Student: Which surface of the target does the binder cover?

Tutor: It covers several strands and neighboring loops of a CSD domain-containing protein from Ensifer, a face mixing aromatic and basic side chains. Every structure here is computed, and each effect comes from a model's assessment of the interface, not from measurement.

Student: The target sequence is: MITGTIMRFDFNRGYGFVQPEDGSRAVYVDARALYRSGIKSIFPGQTFRFEIWKDEKGRIAARNLRL

The starting antibody Fv is: VH: EVQLLESGPGLVKPSQTLSLTCTVSGGSISSIEYHWSWIRQHPGKGLEWIGYIYFTGRTNYNPSLKSRVAMSVDTSKNQFSLTLSSVTAADTAVYYCARDNLFIGAFDIWGQGTLVTVSS VL: DIQMTQSPSSLSASVGDRVTIACRASQSISILLNWYQQKPGKAPKLLIYAADNLESGVPSRFSGSGSGTDFTLTISSVRPEDFATYFCQQTTQYPDTFGQGTKVDIK

Predicted starting complex, target first:
Amino acid sequence: MITGTIMRFDFNRGYGFVQPEDGSRAVYVDARALYRSGIKSIFPGQTFRFEIWKDEKGRIAARNLRL
Amino acid sequence: EVQLLESGPGLVKPSQTLSLTCTVSGGSISSIEYHWSWIRQHPGKGLEWIGYIYFTGRTNYNPSLKSRVAMSVDTSKNQFSLTLSSVTAADTAVYYCARDNLFIGAFDIWGQGTLVTVSS
Amino acid sequence: DIQMTQSPSSLSASVGDRVTIACRASQSISILLNWYQQKPGKAPKLLIYAADNLESGVPSRFSGSGSGTDFTLTISSVRPEDFATYFCQQTTQYPDTFGQGTKVDIK
């Protein structure tokens, strides 16, 4: 689990990016990952704990997000 | 269809400041999914990442160059820029601008590169 | 900083040969390893990202493998247009760092 903060989330396109607090590269997050993690709403500056994985499309993504 | 093109002086004197601009065409620099990077290559040597700028103005610089590097973005002109101060012959290189695709973690589009020579 | 070491520094191959290039990281980079091709006088071109994902438009004769510290780029049957220098690059932590390159010459 690593901690990161929402950089940007585009609600119309259903995705955004989380900036890890350790300064490592930004990580993709989508509405599907949020839904599967039980997260119903997000706001600017919100912080998550999450795991990094490579998704089925080869993207470096967040999953299993916790508030 | 997205293209990046470097511009700036090809010859810089020692101790002066190197300035380059990258113009983005066929796409918007104001995109949440990209970092806009500078990478250089010495003749006969490998590639060195200089840093990136995000469209919000947030930057991240290679620690080896951080004291001499500044970057800026001009979203109205769809451009981002690099300055490198106090140059020496060691800064002679081909300078590339590149798009870092945050979905895949890679530089998926590069400019053609511009040679900058530091010489008296 | 993470050091990236490629081997060999250069190699010669005939059209149709299988070519392999190794890349080793000084510490684990998981799968965050990219491969680029650079032809003389040209910018690098992305071939492979995230260790084994082929970039759009890249011929299927190119493939990547590995995780952790040891990675391989393979060209299954070399073509004349594959004469180039190849670079690996890690992106787990900044600064992003590149291998020193492997020059592939066609006999």

How do we name the residues?

Tutor: Numbering is sequential along each chain. HC and LC mark the binder's heavy and light chains; residues without either label are the target's. Each candidate is compared with the parent, the best design so far.

Student: Take LC T92N, in CDR-L3. The threonine only grazes S24 and R25. What happens?

Tutor: Predicted binding is stronger, and this candidate becomes the parent. The asparagine merely brushes S24, so the contacts don't explain the gain.

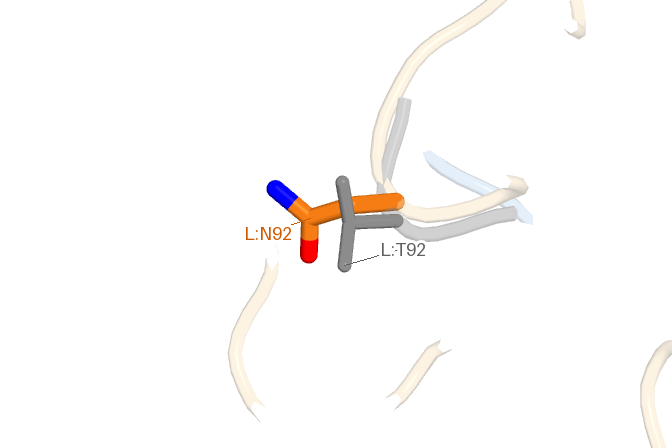
LC T92N, with no target residue near enough to draw; close-ups show the old side chain in gray, the new in orange and target residues in blue. Here and below, any dashes link polar atoms that lie close in one sampled model; the text follows the consensus of the predictions, so the two can differ.

Student: HC I32, in CDR-H1, rests against R8, Y15 and F17. What does HC I32L do?

Tutor: Predicted affinity decreases. Leucine reaches the same residues, and HC E33 gains a salt bridge with R13, so the contacts offer no clear cause. Isoleucine's shape may simply fit better.

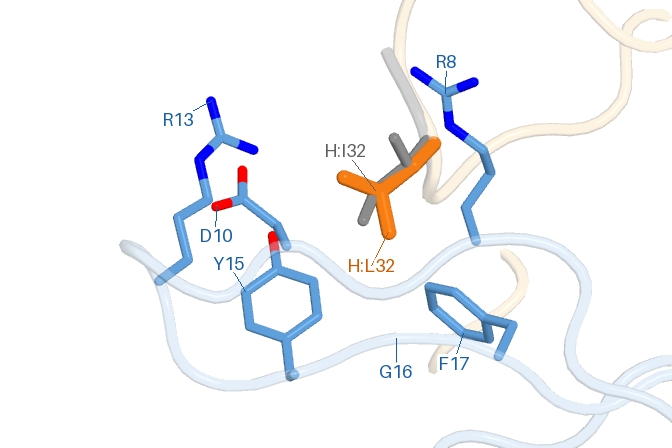
HC I32L beside target R8, Y15 and F17.

Student: And HC Y54F, in CDR-H2, where the tyrosine lies against M7?

Tutor: The modelled interface deteriorates sharply. Phenylalanine makes no lasting target contact, and new contacts from HC E33 to R13 and Y15 don't compensate. Perhaps the hydroxyl helps position the ring.

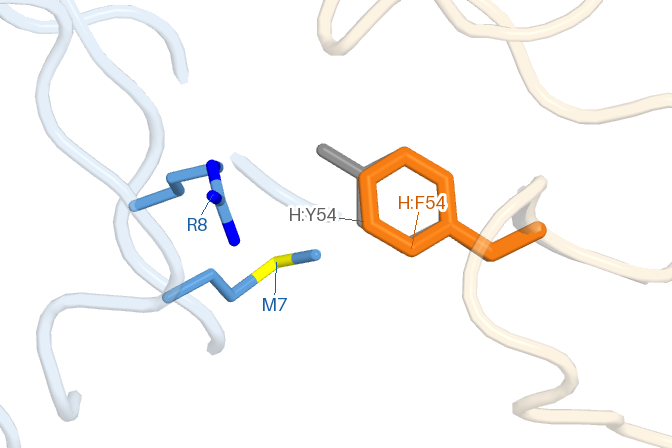
HC Y54F with target M7 and R8.

Student: What about HC I32V, shortening the isoleucine that meets R8, Y15 and F17?

Tutor: Predicted binding is much weaker. Valine keeps R8 and Y15 but loses F17, though LC L32 picks up R25. Taken with leucine, this suggests that both reach and branching matter.

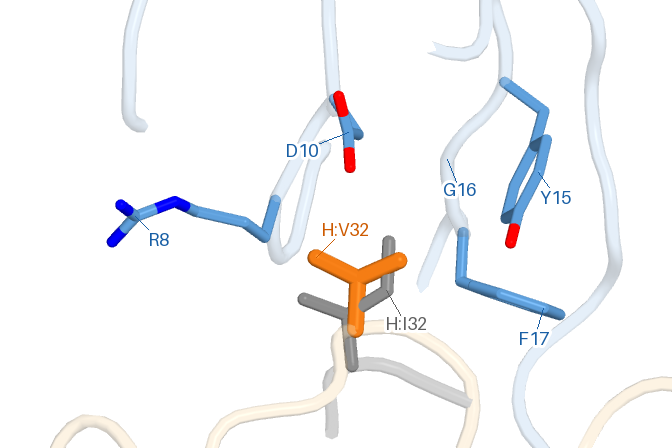
HC I32V near target R8, Y15 and F17.

Student: LC Y49 is a framework residue in faint contact with K57 and G58. How does LC Y49E fare?

Tutor: It is predicted to impair binding severely. Despite the nearby lysine, glutamate finds no stable partner, although HC R58 gains a hydrogen bond to Q19. The ring may support the neighboring binder loops.

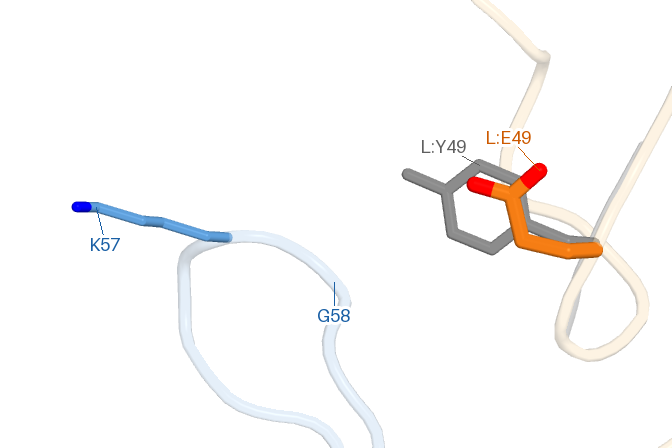
LC Y49E with target K57 and G58.

Student: Suppose HC Y54Q replaces the tyrosine on M7 with a flexible polar side chain.

Tutor: Predicted affinity decreases steeply. Glutamine only skims M7 and R8, and HC F103 loses its packing against F17. Since phenylalanine also falls short, the site seems to need both ring and hydroxyl.

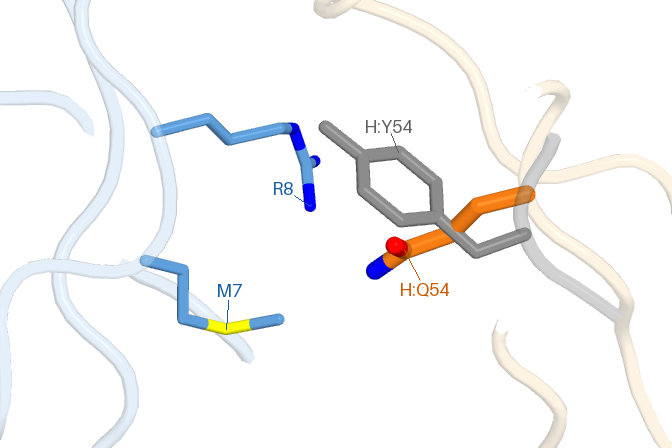
HC Y54Q next to target M7 and R8.

Student: In CDR-H2, HC R58 lightly touches M7 and Q19. What comes of HC R58Y?

Tutor: The modelled interface deteriorates greatly. Tyrosine holds no consistent target contact, and LC Y94 comes away from S24. Arginine's long, flexible hydrogen-bond donor may suit Q19 better than a rigid ring.

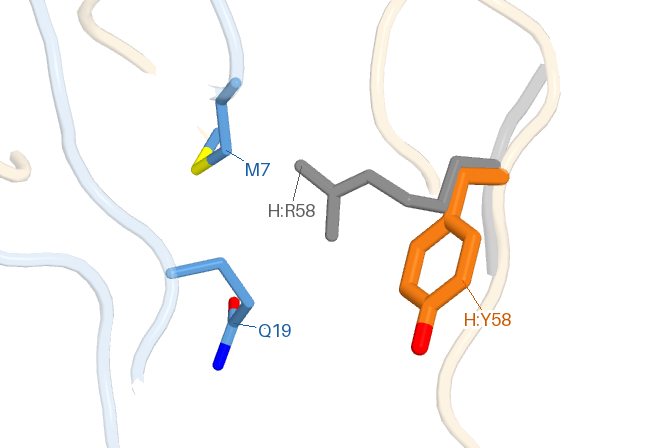
HC R58Y with target M7 and Q19.

Student: HC G105, in CDR-H3, hardly meets R25. What follows from HC G105W?

Tutor: Predicted affinity increases, making this the parent. Tryptophan packs against R25, V27 and I60 and hydrogen-bonds to the A26 backbone. HC E33 gains packing and a hydrogen bond with Y15, and HC R58 bonds to Q19, while LC T91 loses its hydrogen bond to R25. The indole probably fills space that glycine leaves empty, covering hydrophobic surface while satisfying a backbone group.

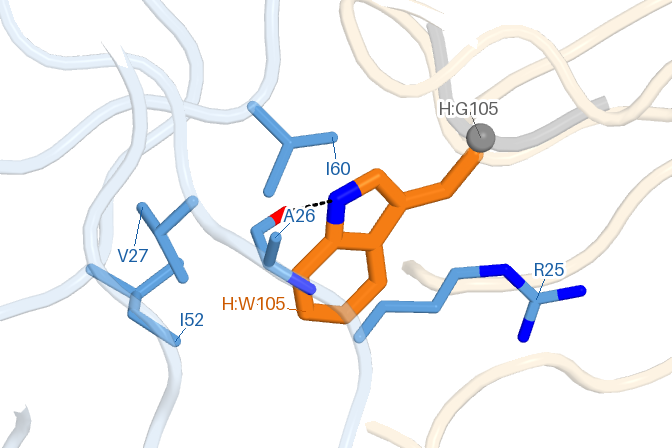
HC G105W among target R25, A26, V27 and I60.

Student: LC N53, in CDR-L2, hydrogen-bonds to K54 and leans on it. Does LC N53S matter?

Tutor: Predicted binding is about the same, so the parent stays. Serine keeps the hydrogen bond without the packing, which suggests the packing adds little.

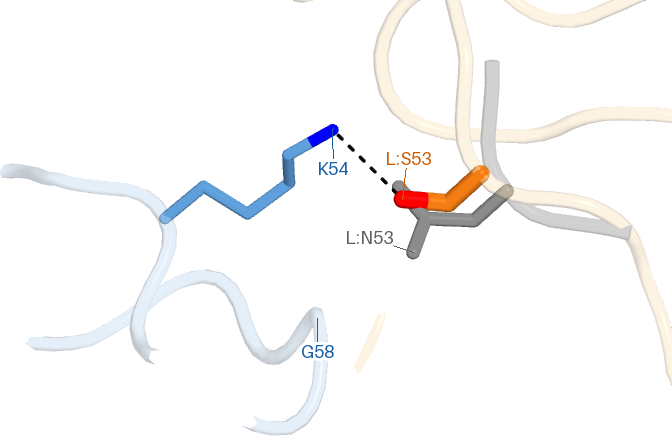
LC N53S near target K54 and G58.

Student: How about HC L102Q, in CDR-H3? The leucine sits against F17 and R25.

Tutor: That mutation is predicted to impair binding. Glutamine retains both contacts and adds a hydrogen bond to the A26 backbone. That bond may not repay the cost of burying a polar amide beside F17.

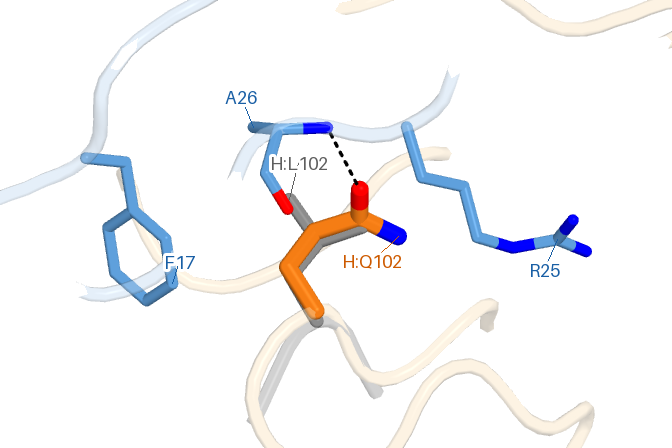
HC L102Q with target F17, R25 and A26.

Student: In the parent, HC E33 of CDR-H1 forms a salt bridge with R13, hydrogen-bonds to Y15 and packs against Y15 and F17. What does HC E33Y give?

Tutor: Predicted binding is weaker. Tyrosine preserves the Y15 and F17 contacts, but the salt bridge goes, as does the HC R58 bond to Q19. Losing the negative charge is a plausible cause.

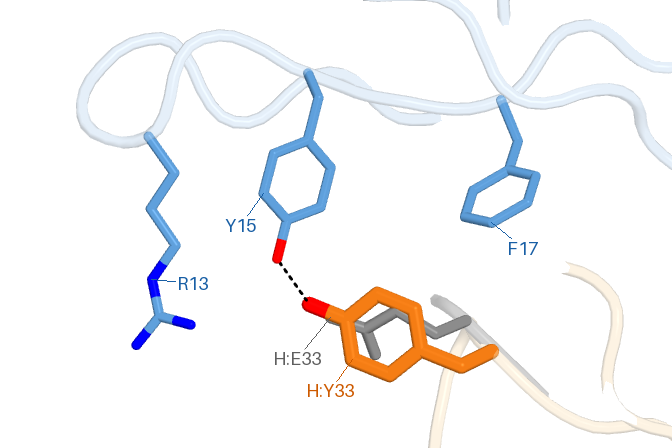
HC E33Y beside target R13, Y15 and F17.

Student: LC Y94, in CDR-L3, covers S24 and R25. What if LC Y94A removes the ring?

Tutor: Predicted affinity is essentially unchanged, and the tyrosine is kept. Alanine has no persistent target contact, but HC H35 now meets R25, HC R58 packs against Q19, and HC Y52 hydrogen-bonds to the G23 backbone. These may offset the loss.

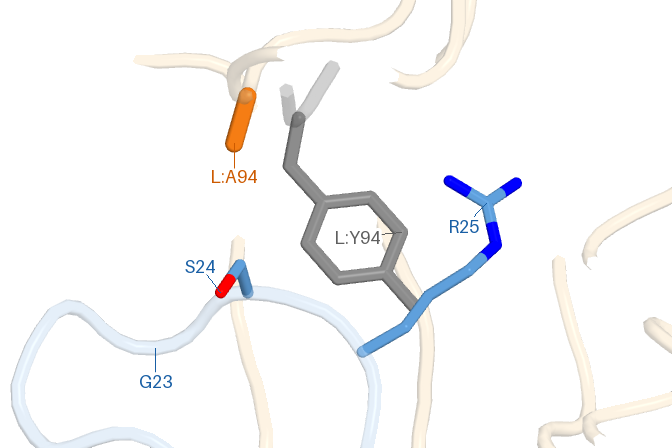
LC Y94A with target G23, S24 and R25.

Student: And HC F55L, where the CDR-H2 phenylalanine just brushes R8?

Tutor: The modelled interface holds about level, so the parent stands. Leucine touches R8 just as lightly, as might be expected at a peripheral position.

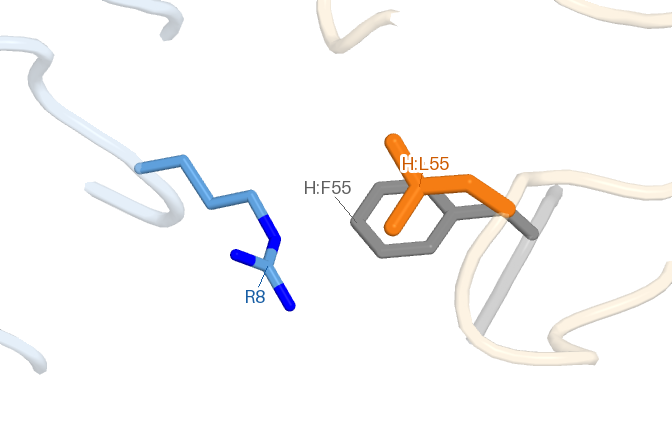
HC F55L near target R8.

Student: Consider HC E33F, replacing the glutamate that engages R13, Y15 and F17.

Tutor: Predicted affinity decreases markedly. Phenylalanine packs against Y15 and F17 but makes neither the salt bridge nor the hydrogen bond. HC F103 also loses Y15, and HC W105 loses V27. Alongside tyrosine, this suggests that polar groups matter here, with a hydroxyl only partly replacing the carboxylate.

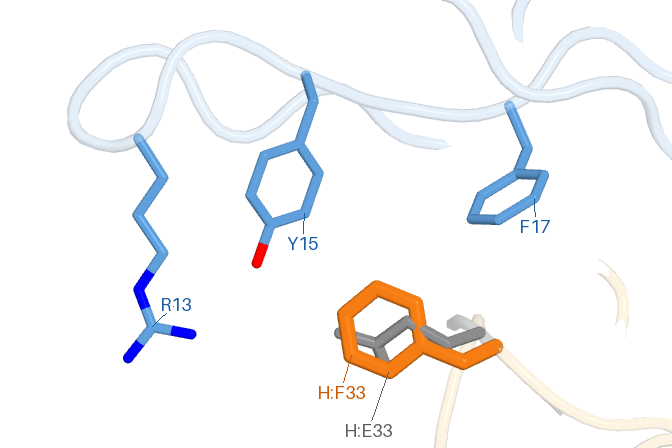
HC E33F with target R13, Y15 and F17.

Student: HC H35, in CDR-H1, has no regular contact with the target. What does HC H35F do?

Tutor: It is predicted to improve binding and is carried forward. Phenylalanine packs against M7, while HC Y54 adds packing with R8 and HC R58 with Q19, though HC E33 lets go of Y15. A nonpolar ring probably suits methionine better than histidine does.

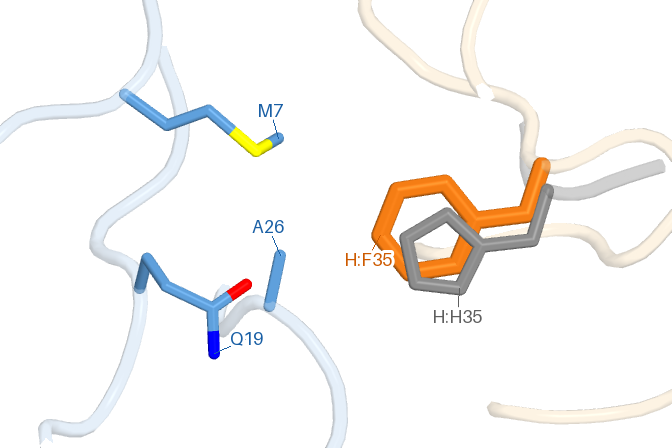
HC H35F near target M7, Q19 and A26.

Student: Which design is best overall?

Tutor: The one combining LC T92N/HC G105W/HC H35F. Its predicted binding is much stronger than the starting design's, and its interface is modelled with confidence.

Its sequence is: VH: EVQLLESGPGLVKPSQTLSLTCTVSGGSISSIEYFWSWIRQHPGKGLEWIGYIYFTGRTNYNPSLKSRVAMSVDTSKNQFSLTLSSVTAADTAVYYCARDNLFIWAFDIWGQGTLVTVSS VL: DIQMTQSPSSLSASVGDRVTIACRASQSISILLNWYQQKPGKAPKLLIYAADNLESGVPSRFSGSGSGTDFTLTISSVRPEDFATYFCQQTNQYPDTFGQGTKVDIK

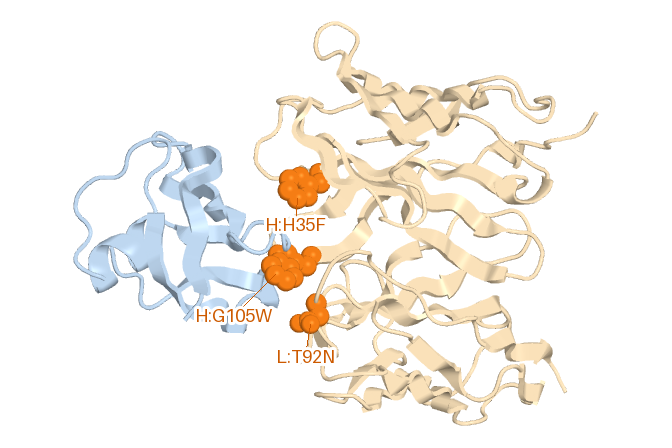
The final complex, with the target pale blue, the binder pale orange and side chains that differ from the start as orange spheres.

Student: So what does this target want from a binder?

Tutor: The predictions favor hydrophobic cover for the strands: HC I32 and HC L102 on F17, HC W105 on V27 and I60, and HC F35 and HC Y54 on M7. They also prefer HC E33, HC R58, LC Y49 and, for unclear reasons, LC N92.

Other contacts are untested by mutation. HC F103 lies against Y15, F17, Y28 and R59 and makes a backbone hydrogen bond with I60. HC D100 and LC D96 form salt bridges with R25, as LC D52 does with K54.

LC N53, LC Y94 and HC F55 each tolerate the smaller residue tried. The predictions argue against shortening or reshaping HC I32, stripping the ring or hydroxyl from HC Y54, putting rings in place of HC E33 or HC R58, making HC L102 polar, or turning LC Y49 acidic.